The target is a bacterial NifU family protein: MAGYKGPLVKPEVKALDAGEVQGVDRELIAKVLEVLDRDVRPGLKRDGGDIQVLAVEEGVVKVKMAGACFGCGAQKRTVEDGIKNHLMRLIPEIKGVEDHTLNIPA

The starting binder is a nanobody, numbered sequentially along its chain: QVQLQESGGGTVQPGGSLKLSCSAAPEYSSSLGIMGWFRQAPGQEREFVAGILLFFGTPYYADSVKGRFTISRDNAMNAVYLQMNSVKAEDTAVYYCAADDYYGKYWSEKDFDYWGQGTQVTVSS

Co-folded model of the target and the binder:
Amino acid sequence: MAGYKGPLVKPEVKALDAGEVQGVDRELIAKVLEVLDRDVRPGLKRDGGDIQVLAVEEGVVKVKMAGACFGCGAQKRTVEDGIKNHLMRLIPEIKGVEDHTLNIPA
Amino acid sequence: QVQLQESGGGTVQPGGSLKLSCSAAPEYSSSLGIMGWFRQAPGQEREFVAGILLFFGTPYYADSVKGRFTISRDNAMNAVYLQMNSVKAEDTAVYYCAADDYYGKYWSEKDFDYWGQGTQVTVSS
């Protein structure tokens, strides 16, 4: 990986490539991405938003919320809780979801 | 203990359309996670037709109805609708609304705790 990463971050769309997600459990990362792509992202995109997965580490999914949900704080918290509950029910290894809208290193 | 009320059943000609509705009482709207429709023809097991994740609005369909039926929900997230287009004789059944307080990925009868009493749909000339 020769150092050209560019800002591939139009952050709202690109992050469902498992290779760009931090974490050692590659099967768990793939499951998380599959569930989000199947169940969650279609509705978010309809509402002008999206979600990017930054990391899956020790059962915690670290995400970035982008798009039209930007700036609707109360609604953002409700969406975050809905995503957490959905992932935890479908993927027993998931323990939580953390919103890292600011790009803070893990 | 969620009470579901179905409506919209009746008789329709093959190739025609019908719209089913199902609502939960408003006091349950914030606690439901999924709603959907099952159907049962005489002598058959109840089978999944369509379902929706209430929070996300994501629809799911049995293969036998994909492209013909559309499920949707209202903005208050306590009602769902099943638009049945291009109906066929094999769509004749009692249609049951179902709901549950969490997100299921299997869409099976056992994933739903709450059921309506059913509404008859009959496809005949």

All structures, and all gains or losses in binding, are computed rather than measured.

The first design applies L53M+G57L to CDR2 of the starting nanobody, which serves as the template until a better design replaces it. This template has no reliable pose on the target, so neither Leu53 nor Gly57 has assignable contacts. With L53M+G57L, predicted binding goes down. The variant cannot be placed reliably either, leaving no structural explanation.

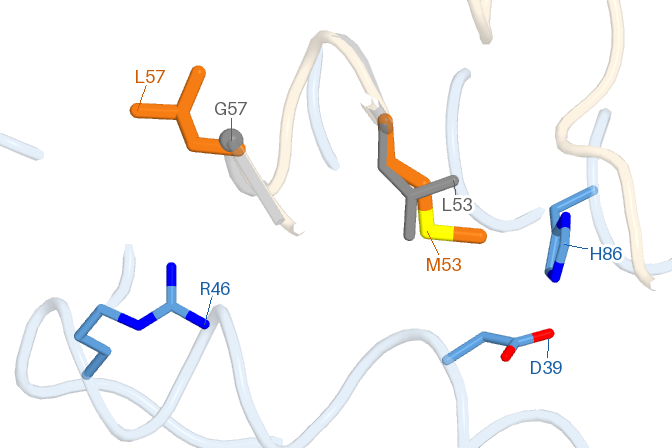
L53M+G57L near target Asp39, Arg46 and His86, with the old binder laid onto the new pose (old side chains gray, new ones orange, target residues blue). These views use one predicted model apiece and draw its polar contacts as dashes; the discussion ignores those that don't recur across predictions.

Y60D+K105W replaces Tyr60 in CDR2 and Lys105 in CDR3, whose partners are likewise undefined. In this binder, the pair is predicted to reduce binding. No dependable pose emerges, so the cost cannot be traced to either the new acid or the bulky indole.

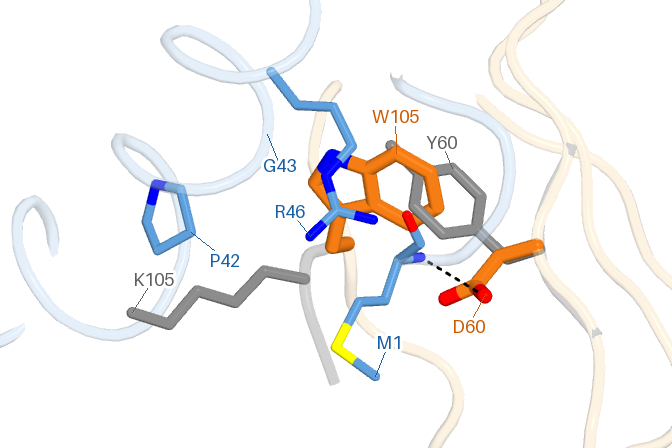
Y60D+K105W near target Met1, Pro42, Gly43 and Arg46, with the old binder laid onto the new pose.

L53D+Y60F puts a charge in place of Leu53 and removes the hydroxyl of Tyr60, two CDR2 residues without established contacts. With these mutations, the binder is expected to grip the target less well. Its placement remains uncertain, and the reason for the loss is unknown.

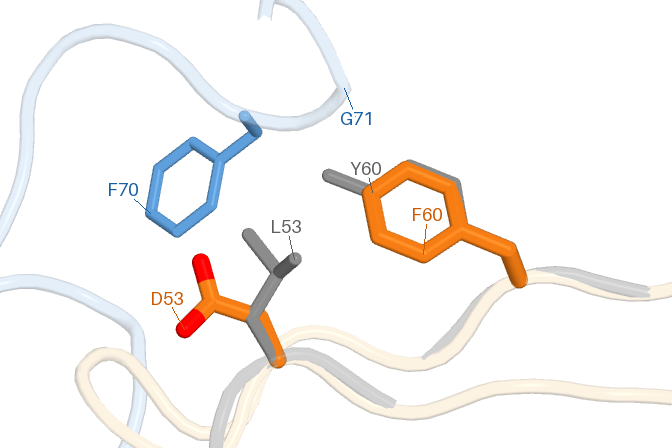
L53D+Y60F near target Phe70 and Gly71, with the old binder laid onto the new pose.

Y103P+K105R alters CDR3, where Tyr103 and Lys105 have no defined partners. This variant is predicted to show stronger binding than the template, and takes its place. A credible pose now appears against the target's helices: binder Pro103 rests on target His86 and Arg89, while binder Arg105 grazes target Leu90. Proline may both restrain the loop and offer a compact packing surface, though its share cannot be separated from that of the arginine.

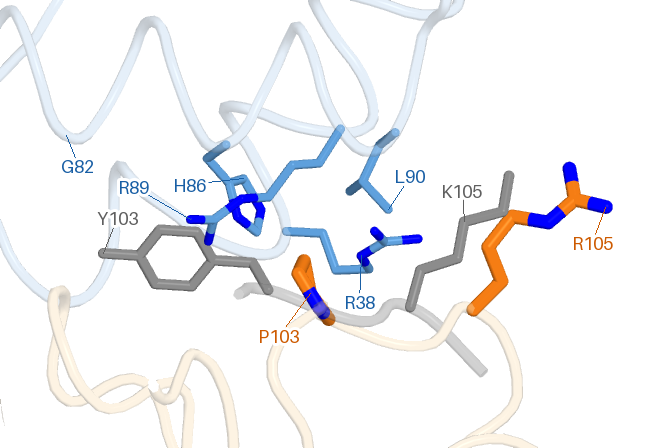
Y103P+K105R with target Arg38, Gly82, His86, Arg89 and Leu90.

F56Y+G57M changes adjacent CDR2 residues. In the template, Phe56 lies against target Val40, Phe70, Gly82, Ile83 and His86, and the backbones of both Phe56 and Gly57 hydrogen-bond to target Arg46. The prediction for F56Y+G57M is a large setback. The binder no longer settles into a reliable pose. A hydroxyl may be costly to bury in this largely nonpolar patch, and methionine may disturb a backbone conformation that glycine permits.

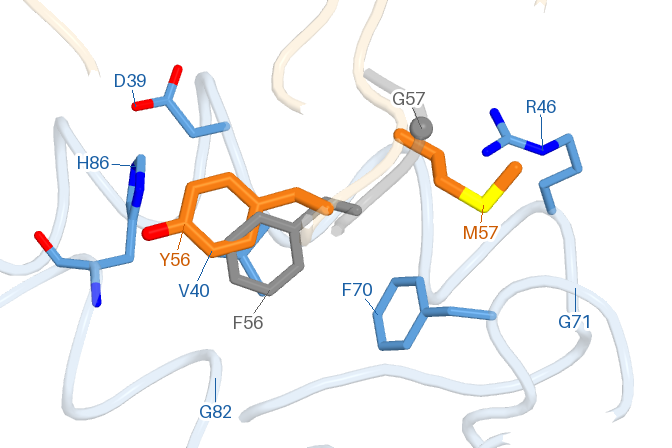
F56Y+G57M laid onto the template's pose, with target Asp39, Val40, Arg46, Phe70, Gly71, Gly82 and His86.

F56Y+D101W pairs the same mutation of the closely packed Phe56 with replacement of CDR3 Asp101, which only brushes target Arg89. The computed effect on binding is strongly detrimental. Again the pose becomes uncertain. Suspicion falls on the tyrosine common to both designs, but each also introduces a bulky residue elsewhere, so the case against it is circumstantial.

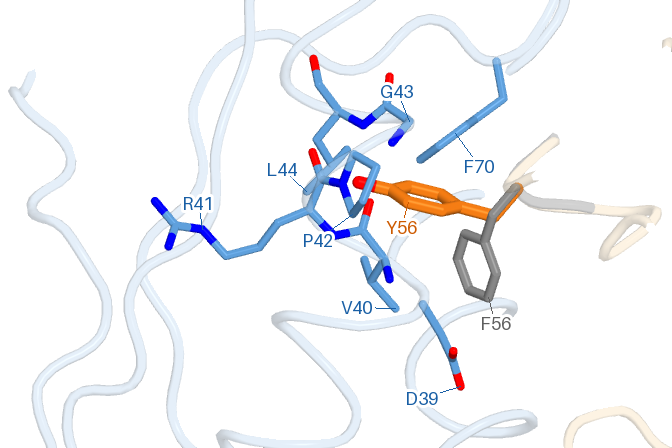
F56Y laid onto the template's pose, with target Asp39, Val40, Pro42, Gly43 and Phe70.

G33D+P59T replaces Gly33 in CDR1 and Pro59 in CDR2, neither in steady contact with the target. Predicted binding goes up, and this design becomes the template. The pose shifts, binder Asp33 forms a salt bridge with target Arg89, and binder Tyr102 gains a hydrogen bond to the backbone of that arginine. Charge pairing is the likeliest explanation, although Thr59, which makes no lasting contact, could help by relaxing CDR2.

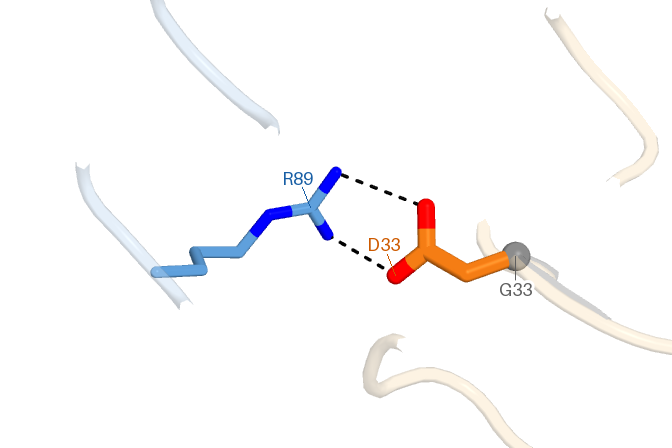
G33D beside target Arg89, with the old binder laid onto the new pose.

F55S+Y106L removes two aromatic rings: CDR2 Phe55 sits on target Thr78 and Gly82, and CDR3 Tyr106 just reaches target Tyr4. In this binder, the pair sharply reduces predicted binding. No trustworthy pose remains. A glycine leaves a shallow opening on a helix that a flat ring can cover, and serine is probably too small and polar to do so. The leucine may add to the loss.

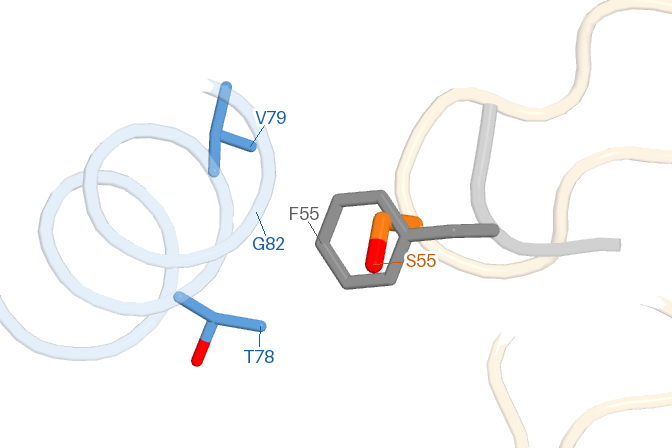
F55S with target Thr78, Val79 and Gly82.

G104P+D113N changes two CDR3 residues: Gly104, which lightly contacts target Arg38, and Asp113, which has no regular partner on the target. With these mutations, the binder is modelled to grip the target better, and both enter the template. Pro104 skims target Arg38 and Leu90, while Asn113 makes no steady contact. So small a change in contacts explains little. Consecutive prolines may preorganize the loop, or removal of a negative charge may matter.

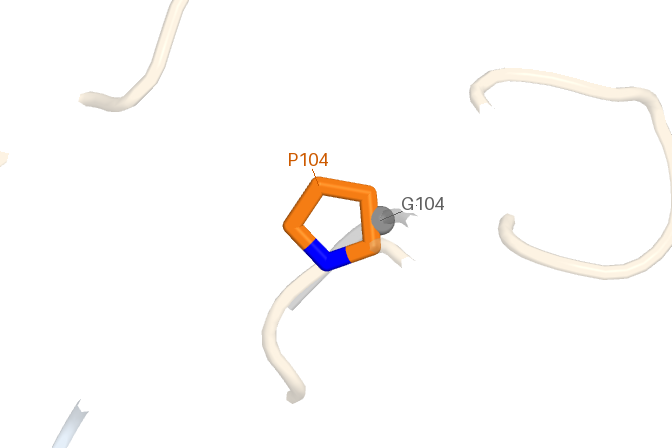
G104P, with no target residue close enough to be drawn.

F56I+Y102K replaces Phe56, now nestled against target Val40, Gly82, Ile83 and His86, and CDR3 Tyr102, which lies along target Arg89 and hydrogen-bonds to its backbone. The variant is expected to show weaker binding than the template. Ile56 keeps the same neighbors, but Lys102 hardly meets the arginine. Elsewhere, binder Phe55 loses target Val79, and binder Tyr60 loses its bond to the backbone of target Arg38. Like charges may repel at position 102, and the branched isoleucine may seat CDR2 differently.

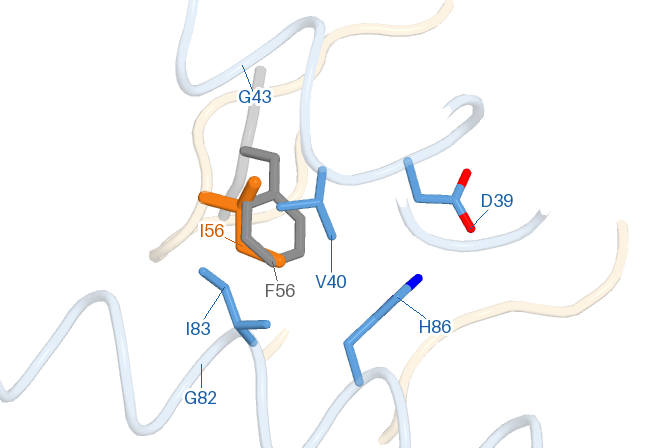
F56I with target Asp39, Val40, Gly43, Gly82, Ile83 and His86.

Y60A+P103D involves both CDR2 and CDR3. Binder Tyr60 hydrogen-bonds to target Asp39 and the backbone of target Arg38, while binder Pro103 fits against target His86, Arg89 and Leu90. The computed verdict is a major setback. The complex loses its defined arrangement. Alanine cannot supply side-chain hydrogen bonds, and aspartate lacks the rigid nonpolar ring of proline, so either mutation could be responsible.

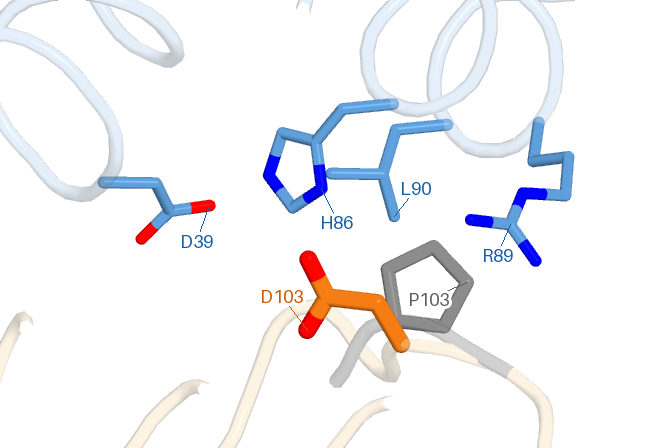
P103D laid onto the template's pose, with target Asp39, His86, Arg89 and Leu90.

T58A+Y102D shortens CDR2 Thr58, which contacts target Asp39 and Pro42 and hydrogen-bonds to the backbone of the former. It also puts an acid where binder Tyr102 meets target Arg89. The effect on predicted binding is markedly detrimental. Ala58 retains only its packing against target Asp39, and Asp102 forms a salt bridge with the arginine. The new ion pair apparently does not repay the packing and hydrogen bonds given up at the two positions.

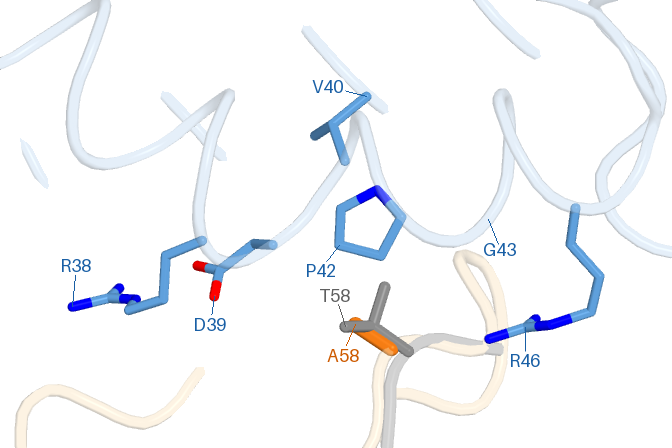
T58A with target Arg38, Asp39, Val40, Pro42, Gly43 and Arg46.

F55E+F56Q makes both CDR2 phenylalanines polar. Phe55 covers target Thr78, Val79 and Gly82, and Phe56 the adjoining patch around target Val40 and Ile83. Predicted binding goes down steeply, and the binder can no longer be placed with confidence. Glutamate and glutamine are costly to strip of water, and this surface probably offers them too little in return.

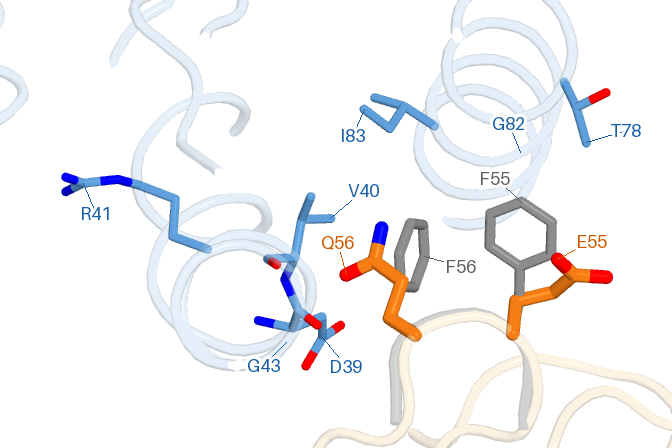
F55E+F56Q laid onto the template's pose, with target Asp39, Val40, Thr78, Gly82 and Ile83.

F55H+D101A puts a smaller, polar ring where Phe55 covers target Thr78, Val79 and Gly82, and trims Asp101, whose backbone hydrogen-bonds to target Arg89. In this binder, the pair is computed to reduce binding greatly. Ala101 preserves the backbone bond, but His55 finds no stable contact. Binder Leu53 also leaves target His86, and binder Tyr102 loses its hydrogen bond to the arginine's backbone. Aromaticity alone seems insufficient at position 55, although the missing acid at 101 may contribute.

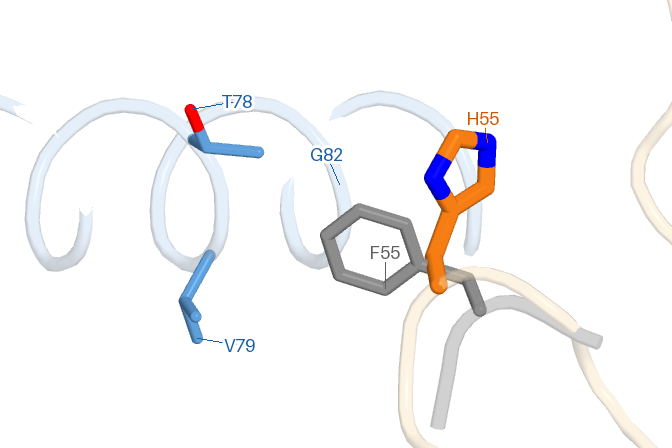
F55H with target Thr78, Val79 and Gly82.

S30Y+I34A enlarges Ser30 and shrinks Ile34, CDR1 residues that make no persistent contact with the target. With these mutations, the binder is predicted to grip the target better, and the design becomes the template. Neither Tyr30 nor Ala34 engages the target steadily, so direct contacts do not explain the gain. An indirect effect on loop shape is possible.

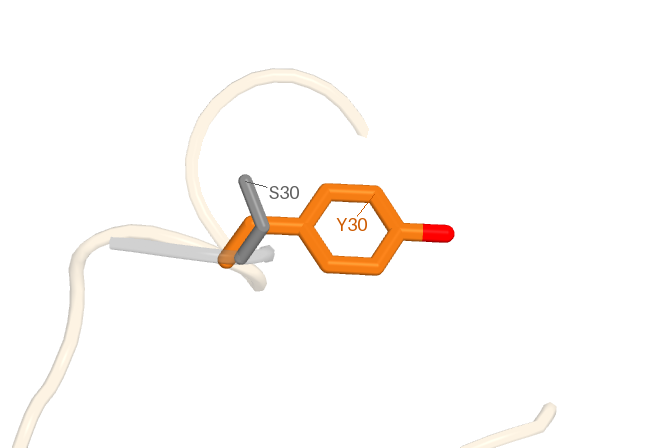
S30Y, with no target residue near enough to be shown.

F55I+P103L exchanges two rings for branched aliphatic side chains. Binder Phe55 lies on target Thr78, Val79 and Gly82, and binder Pro103 on target His86, Arg89 and Leu90. The variant is expected to bind far more weakly than the template. In a shifted pose, Ile55 misses target Val79 and Leu103 misses target Arg89. Binder Leu53 parts from target His86, and binder Arg105 loses a hydrogen bond to the backbone of target Leu90. Since both replacements are nonpolar, shape or rigidity probably matters as well as hydrophobicity.

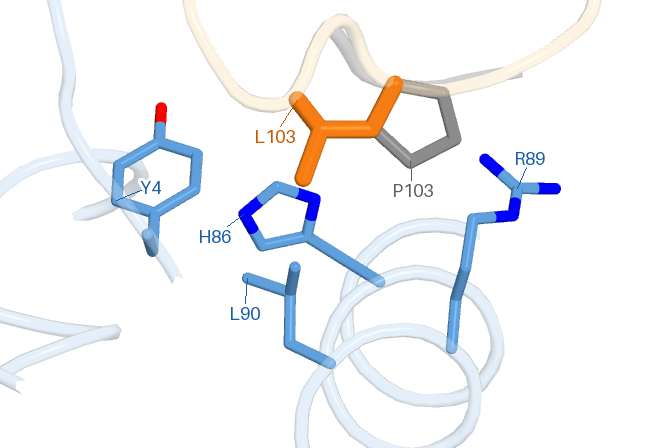
P103L near target Tyr4, His86, Arg89 and Leu90, with the old binder laid onto the new pose.

F56V+P103T places small, beta-branched residues where Phe56 meets target Val40, Ile83 and His86 and where Pro103 meets target His86, Arg89 and Leu90. The predicted result is a severe setback, with no reliable pose. Valine may underfill the space of the phenyl ring while threonine loosens CDR3, weakening two contacts with the same target histidine at once.

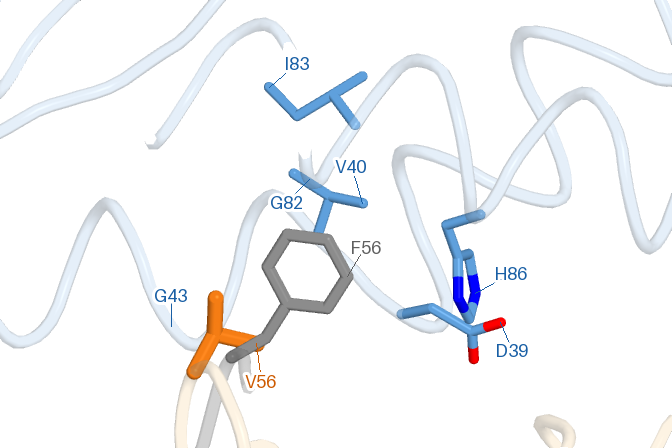
F56V laid onto the template's pose, with target Asp39, Val40, Gly43, Gly82, Ile83 and His86.

The best design overall carries S30Y+G33D+I34A+P59T+Y103P+G104P+K105R+D113N: QVQLQESGGGTVQPGGSLKLSCSAAPEYSYSLDAMGWFRQAPGQEREFVAGILLFFGTTYYADSVKGRFTISRDNAMNAVYLQMNSVKAEDTAVYYCAADDYPPRYWSEKDFNYWGQGTQVTVSS

It is predicted to bind far better than the starting nanobody, and its interface is modelled with moderate confidence.

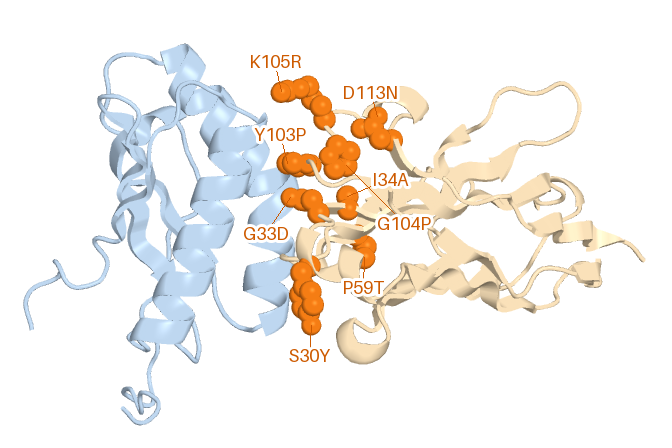
The whole final complex, with the target pale blue, the binder pale orange and side chains that differ from the start as orange spheres.

The predictions favor a binder that covers the target's helices with nonpolar rings and surrounds them with polar bonds. In CDR2 this means Phe55 on target Thr78, Val79 and Gly82, Phe56 on target Val40, Ile83 and His86, and Leu53 against target Asp39 and His86. Beside them, the backbone of binder Gly57 bonds to target Arg46, and the hydroxyl-bearing Thr58 and Tyr60 hydrogen-bond to the target's Arg38–Asp39 segment.

In CDR3 they favor a compact, rigid Pro103 against target His86, Arg89 and Leu90. The backbones of binder Pro104 and Arg105 bond to target Arg38, and Arg105 also bonds to the backbone of target Leu90. Target Arg89 is best met by a combination of binder groups: an acid at position 33, the backbone of residue 101 and the ring of Tyr102.

Because mutations come in pairs, preferences at single positions remain inferences. With that caution, the predictions argue against polar or smaller replacements for either phenylalanine, against giving up Pro103, against trimming Thr58 or Tyr60 to alanine, and against a charge of either sign in place of Tyr102.